Minibinder designs against sulfurtransferase TusD

Target, sulfurtransferase TusD: MARFVLSLHTPPSDHDSTQRIIKFAHACLAQGHTIDALFLYQNGIYHASTHFELASDELQIPMHWQQLADKNINLMLCVTAAEKRGLSTSQTGVFTVAGLAEFAMLASDADKWIQFK

Starting binder: NKEKILSAMESDDDSYDMIIQDKGKGLSRYPLNVSEEELKAVERDLKELHPEVLEIFLAMLNN

Structure prediction before any mutation:
Amino acid sequence: MARFVLSLHTPPSDHDSTQRIIKFAHACLAQGHTIDALFLYQNGIYHASTHFELASDELQIPMHWQQLADKNINLMLCVTAAEKRGLSTSQTGVFTVAGLAEFAMLASDADKWIQFK
Amino acid sequence: NKEKILSAMESDDDSYDMIIQDKGKGLSRYPLNVSEEELKAVERDLKELHPEVLEIFLAMLNN
Repeated sequence: MARFVLSLHTPPSDHDSTQRIIKFAHACLAQGHTIDALFLYQNGIYHASTHFELASDELQIPMHWQQLADKNINLMLCVTAAEKRGLSTSQTGVFTVAGLAEFAMLASDADKWIQFK
Repeated sequence: NKEKILSAMESDDDSYDMIIQDKGKGLSRYPLNVSEEELKAVERDLKELHPEVLEIFLAMLNN
């Protein structure tokens, strides 16, 4: 059993990285590991947009974030990355707003930190 | 080291698809959108350095 923290640096339109981190998170928990936080940074903050609309075959992405939140993963987004990109921080769905320093503290305490780009 | 973590967070290096940092150790960098031959090299490195991550990746293939 290991403690993980994850970060996602690419937008929802990057289907490979999005699918990879979501599948990784579910498999990680299924093997008895923990994920202390999943942090959106850089262009990853667009995953928290409440205005994101998908084609029917893409409706799964918001549901996957909800499923991870239901498994008690602390889903976070970087406040400064969101502000720099003009994204509202008042309506971020299952993601909570946090600072980069707060995430760095969580990452330093974990056994492994994995960046998905 | 908080400073190293912050520096890694701010990197915009597009050469790698995944970066793994062990607590108190260095970084491992992996390109994943590469040939099957290169992926086998990635899997060998994961088996040696990050065996629990390799097991997670193998489980992903069954989903």

All structures and binding outcomes described here were computed, not measured.

The first design combined Met9Asn and Met18Thr and ranked far worse than the starting binder. Met9, in the binder's first helix, had nestled among the target's Phe39, Tyr41, Leu100, Phe103 and Trp113, while Met18, in its first strand, lay against target Ile114. The mutant could not be placed reliably, probably because shorter, polar side chains suited these hydrophobic surfaces poorly.

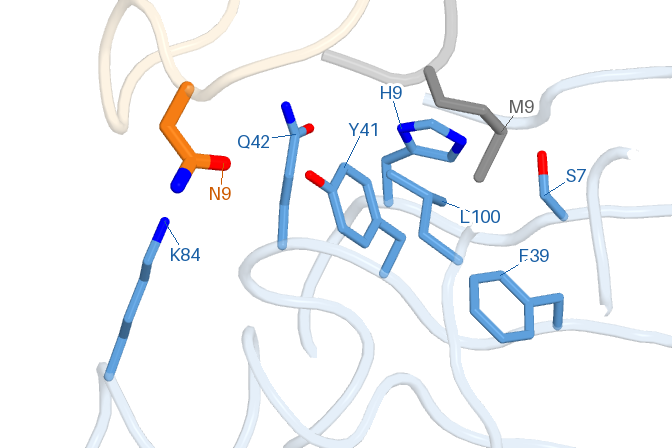
Met9Asn laid onto the earlier pose near target Phe39, Tyr41 and Leu100, with the old side chain gray, the new one orange and target residues blue. In every panel, a dashed line is a polar contact in that particular model; the text counts only contacts that most of the models share.

Ile19Val with Asn33Asp left the ranking about the same. Valine preserved the strand's backbone hydrogen bond to target Gln115 and also touched Lys117. Loop residue Asn33 had only grazed the target's Asp16 and Arg20, so little was lost when aspartate made no lasting contact. The starting binder remained the working design.

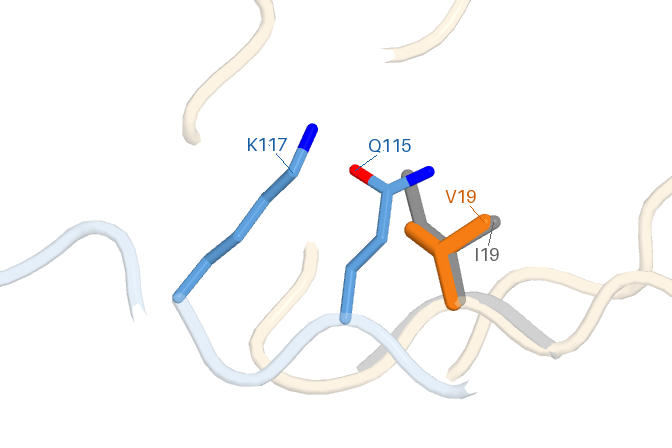
Ile19Val with target Gln115 and Lys117.

Gln21Tyr and Glu52Asp together were predicted to stabilize the complex, and this became the working design. In the strand, tyrosine kept the backbone hydrogen bond and side-chain contact with target Trp113, while the shorter loop aspartate kept the salt bridge to target Lys112. An aromatic ring may suit the tryptophan better, but the largely unchanged contacts did not show which mutation helped.

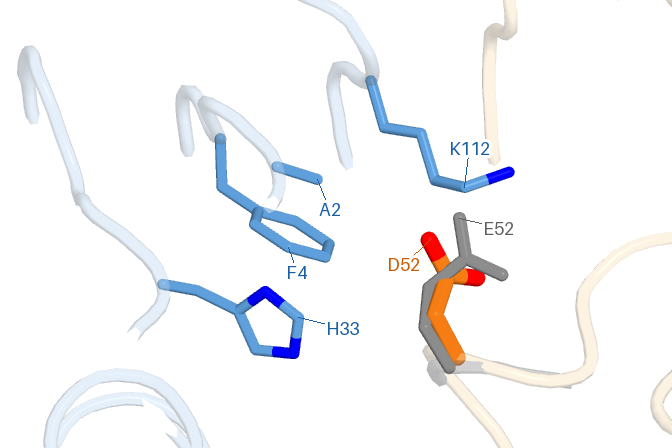
Glu52Asp with target Phe4, His33 and Lys112.

Lys2Gly plus Ser28Phe made no appreciable difference to predicted affinity and was not kept. Glycine gave up the first-helix lysine's hold on target Ala104 and Met105, only brushing the former, which suggested that this contact mattered little. Position 28, in the second strand, had no steady partner on the target with either side chain.

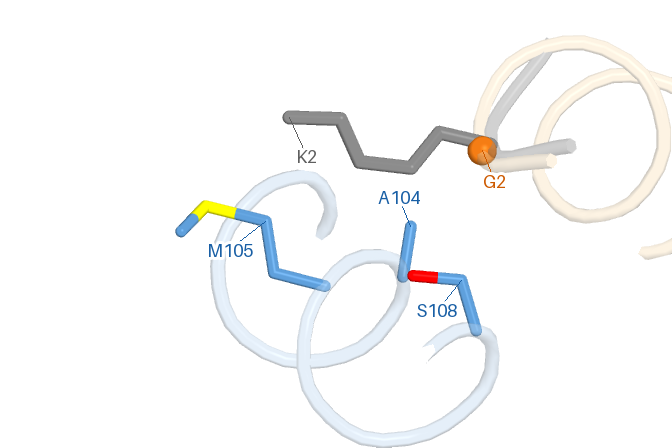
Lys2Gly with target Ala104, Met105 and Ser108.

A design carrying Asp17Glu and Phe57Glu was predicted to bind worse than the working design. Strand position 17 lost its backbone hydrogen bond to target Lys117. In the last helix, Phe57 had rested against the target's Arg20 and Phe24, whereas glutamate reached only Phe24, a poor partner for a charge. Either change could have been responsible.

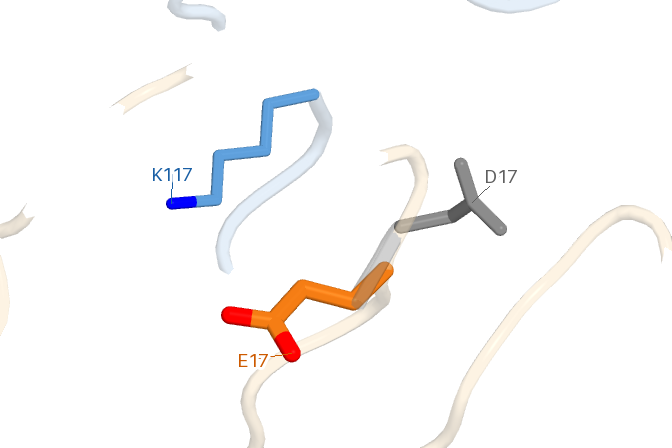
Asp17Glu with target Lys117.

Predicted affinity was lower with Ile20Leu and Asp22Asn, both in the first strand. Leucine still met target Ile114, but neutral asparagine reduced the salt bridge with target Lys112 to a hydrogen bond, and binder His50 lost its own bond to that lysine. The missing charge was a plausible cause, as was the loss of isoleucine's strand-favoring beta branch.

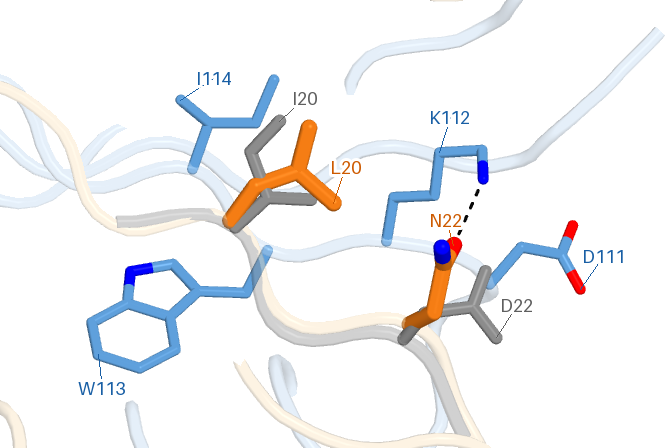
Ile20Leu and Asp22Asn with target Lys112, Trp113 and Ile114.

The pair Glu10Gln and Ala59Glu was expected to enhance affinity and was carried into the working design. In the first helix, Glu10 had skimmed the target's Tyr41, Gln42 and Leu100, and uncharged glutamine settled against Leu100. In the last helix, the longer Glu59 turned alanine's glancing contact with target Ala27 into a firmer one. Closer packing at either site may have helped.

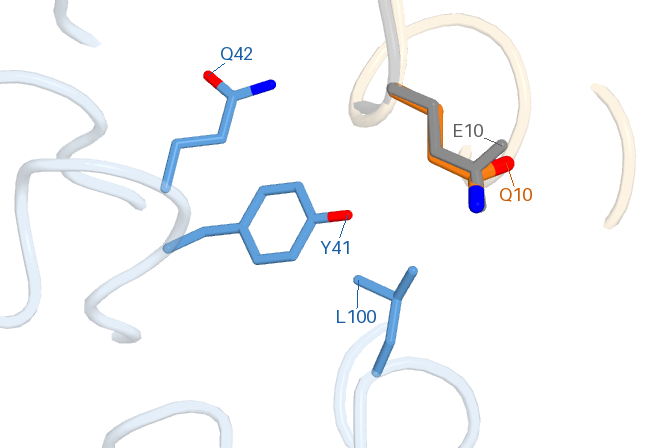
Glu10Gln with target Tyr41, Gln42 and Leu100.

Ile19Val, this time with Lys23Phe, ranked worse. Valine behaved as before beside target Gln115 and Lys117. Loop residue Lys23 had hydrogen-bonded to the backbone of target Asp109, which a phenylalanine side chain cannot do, and the ring lay against Ala107 and Ser108 instead. Since Ile19Val had been tolerated earlier, Lys23Phe was the likelier cause.

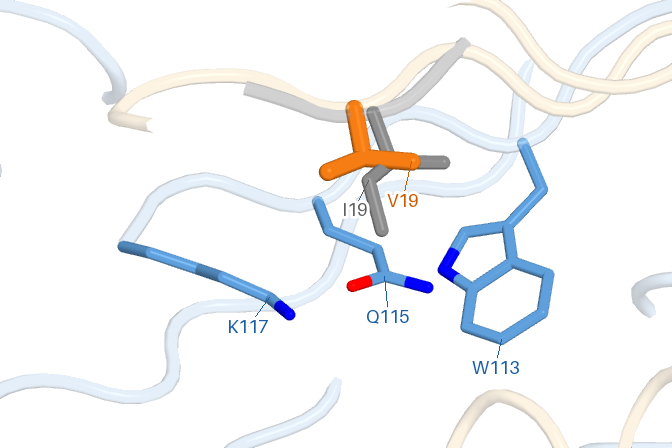
Ile19Val with target Trp113, Gln115 and Lys117.

Leu6Met and Asp17Trp were predicted to destabilize the complex. In the first helix, methionine added target Ala101 to leucine's partners, Leu100 and Ala104. Tryptophan kept the backbone bond to target Lys117 and leaned on Arg20, but binder Leu32 and Asn33 lost their contacts with that arginine. The bulky ring may have displaced them.

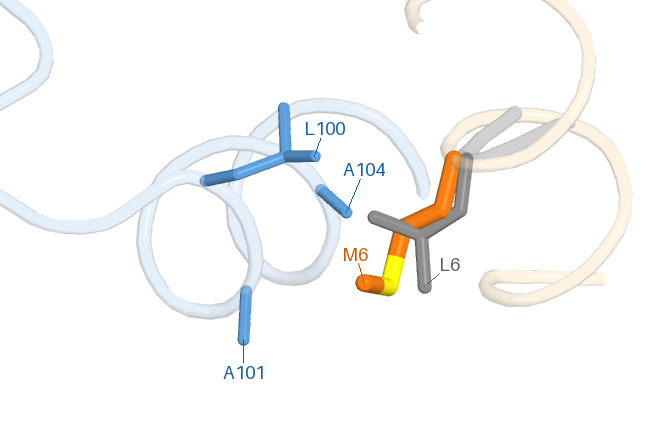
Leu6Met with target Leu100, Ala101 and Ala104.

With Asp13Phe and Val53Arg, the design ranked far worse. Loop residue Asp13 had bonded through the backbone to target Lys117, and Val53, in the last helix, had sat against target Lys112. No dependable binding arrangement emerged for the mutant. A long, positive arginine beside that lysine was a likely problem, though the loop mutation could also have contributed.

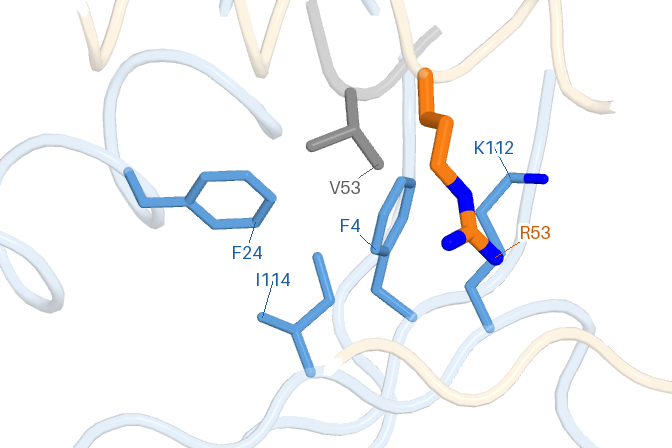
Val53Arg with target Phe4, Phe24, Lys112 and Ile114.

Leu6Ile together with Tyr16Phe was expected to reduce affinity sharply. Isoleucine, a less favorable helix residue, kept target Ala104 but lost Leu100. Loop position 16 lost its faint contact with target Lys117, and the backbone bonds from binder Met9 to target Gln42 and from binder Asp13 to Lys117 disappeared. These small substitutions seemed to loosen the surrounding interface.

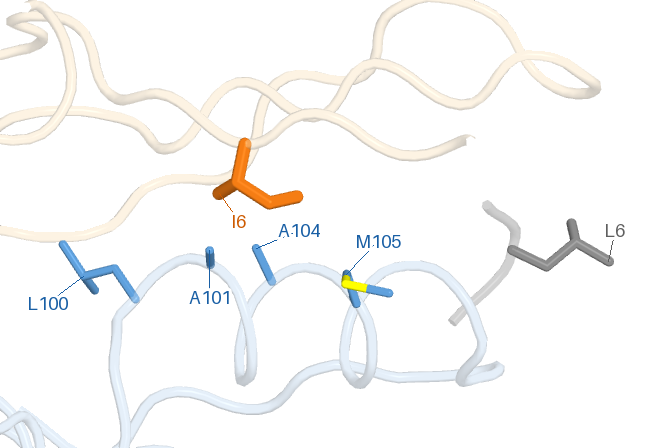
Leu6Ile near target Leu100 and Ala104, with the old binder laid onto the new pose.

The design with Ile20Leu and Glu59Arg was predicted to bind worse. Leucine again stayed against target Ile114, and arginine extended beyond target Ala27 to Ala30 and Gln31, although binder Met9 lost its bond to target Gln42. Broader contact at position 59 was thus no guarantee of improvement. Both Leu20 designs had fallen back, casting suspicion on leucine without isolating it.

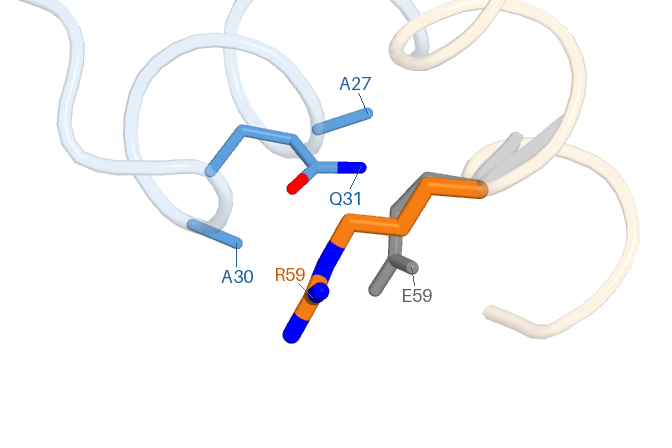
Glu59Arg with target Ala27, Ala30 and Gln31.

Predicted affinity was much lower for Ser11Leu with Tyr16Phe. Both loop positions were only marginally in touch with target Lys117 before and after, so their own contacts did not explain the drop. Elsewhere, binder Lys2 and Met9 lost some packing. Tyr16Phe had now accompanied two large declines, hinting that the tyrosine hydroxyl might support the binder's own structure.

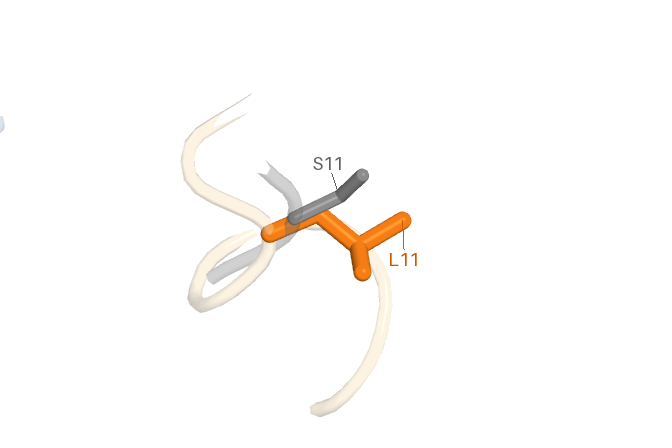
Ser11Leu, with no target residue close enough to be drawn.

Asp22Arg and Ile56Arg gave a far worse ranking. Asp22 had formed a salt bridge with target Lys112, and Ile56, in the last helix, had filled a site lined by the target's Phe4, Phe24, Ala27, Cys28 and His33. The mutant's position on the target was left uncertain. Presumably one arginine repelled the lysine while the other fitted badly into a mostly nonpolar pocket.

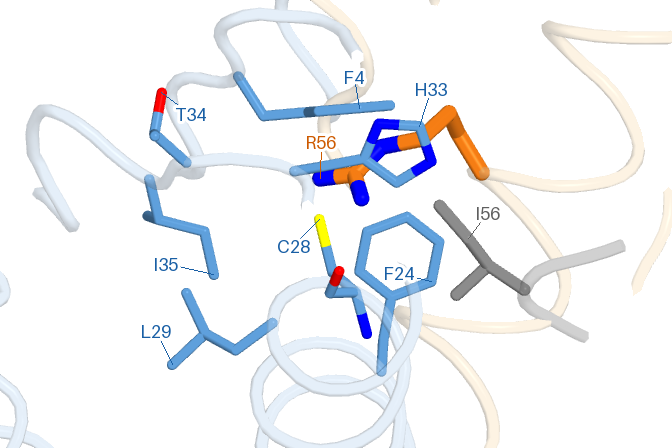
Ile56Arg laid onto the earlier pose near target Phe4, Phe24, Cys28 and His33.

Introducing Ile20Met and Phe57Met was predicted to destabilize the complex greatly. Met20 still reached target Ile114, while Met57 kept target Phe24 but lost Arg20, as glutamate had. Flexible methionines may have been poor substitutes for a beta-branched strand residue and a flat ring, although the modest contact changes did not account for so large a decline.

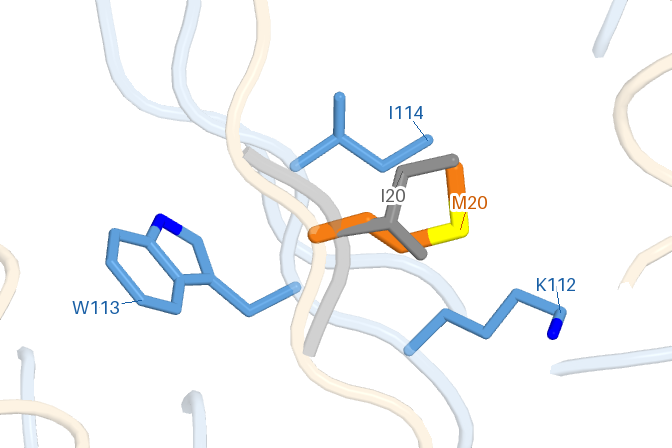
Ile20Met with target Lys112, Trp113 and Ile114.

Gln10Glu with Gly24Asp ranked level with the working design and was not adopted. The restored glutamate traded contact with target Leu100 for a hydrogen bond to Tyr41, and loop position 24 stayed clear of the target. Unless Asp24 masked a loss, this suggested that the earlier gain had owed more to Ala59Glu than to Glu10Gln.

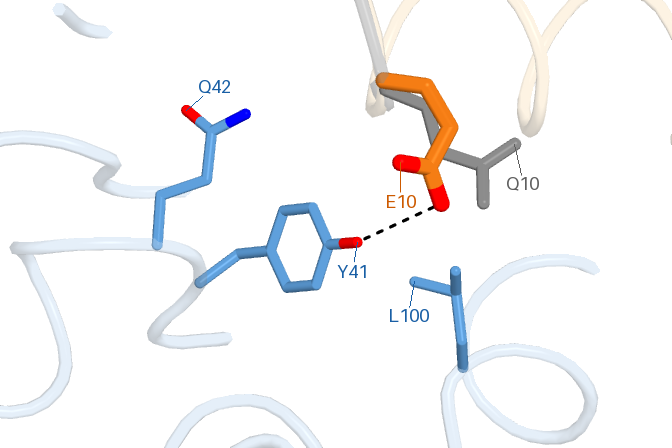
Gln10Glu with target Tyr41, Gln42 and Leu100.

Glu55Pro and Leu58Lys, both in the last helix, were predicted to bind better and joined the working design. Proline retained the backbone hydrogen bond to target Gln31, and position 58 made no steady target contact as either residue. Binder Val53 gained the target's Phe4 and Phe24, and Met18 gained Phe116, while Phe57 lost Phe24. Proline may have stiffened the start of the helix and lysine may have suited an outward-facing site, so the benefit was probably indirect.

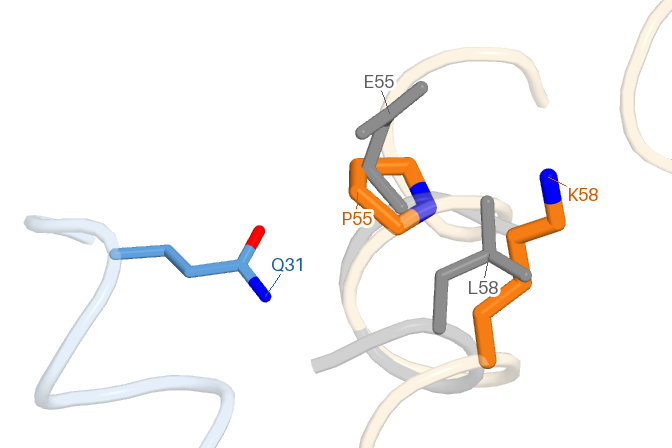
Glu55Pro and Leu58Lys with target Gln31.

That design was the best overall and ranked far better than the starting binder, with a confidently predicted interface. It carried Glu10Gln, Gln21Tyr, Glu52Asp, Glu55Pro, Leu58Lys and Ala59Glu.

Final binder: NKEKILSAMQSDDDSYDMIIYDKGKGLSRYPLNVSEEELKAVERDLKELHPDVLPIFKEMLNN

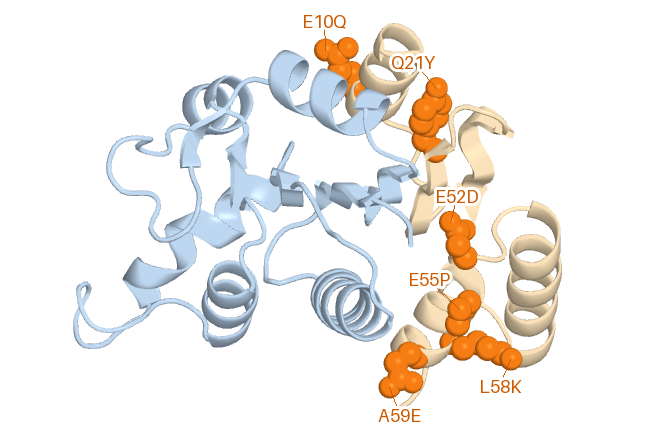
The final complex, with the target pale blue, the binder pale orange and side chains that differ from the start as orange spheres.

Overall, the predictions favored a binder strand pairing through positions 17, 19 and 21 with the target's Lys117, Gln115 and Trp113, with hydrophobic helix faces on either side. In the first helix, binder Ile5, Leu6 and Met9 covered the patch around target Leu100, Ala104 and Trp113. In the last, Val53, Ile56 and Met60 covered the area around target Phe24. The best design also held nonpolar Met18 and Ile20 against target Ile114, aromatic Tyr21 against Trp113, and acidic Asp22 and Asp52 at Lys112, with Pro55 and Glu59 near target Gln31 and Ala27.

Because mutations came in pairs, individual preferences remained inferences. The predictions disfavored designs with polar or charged replacements at binder positions 9, 18, 53 and 56, or without the negative charge at 22. They also favored leaving Leu6, Tyr16, Asp17, Ile20 and Phe57 alone, since even similar residues there accompanied worse rankings, whereas positions 2, 10, 24 and 28 appeared tolerant.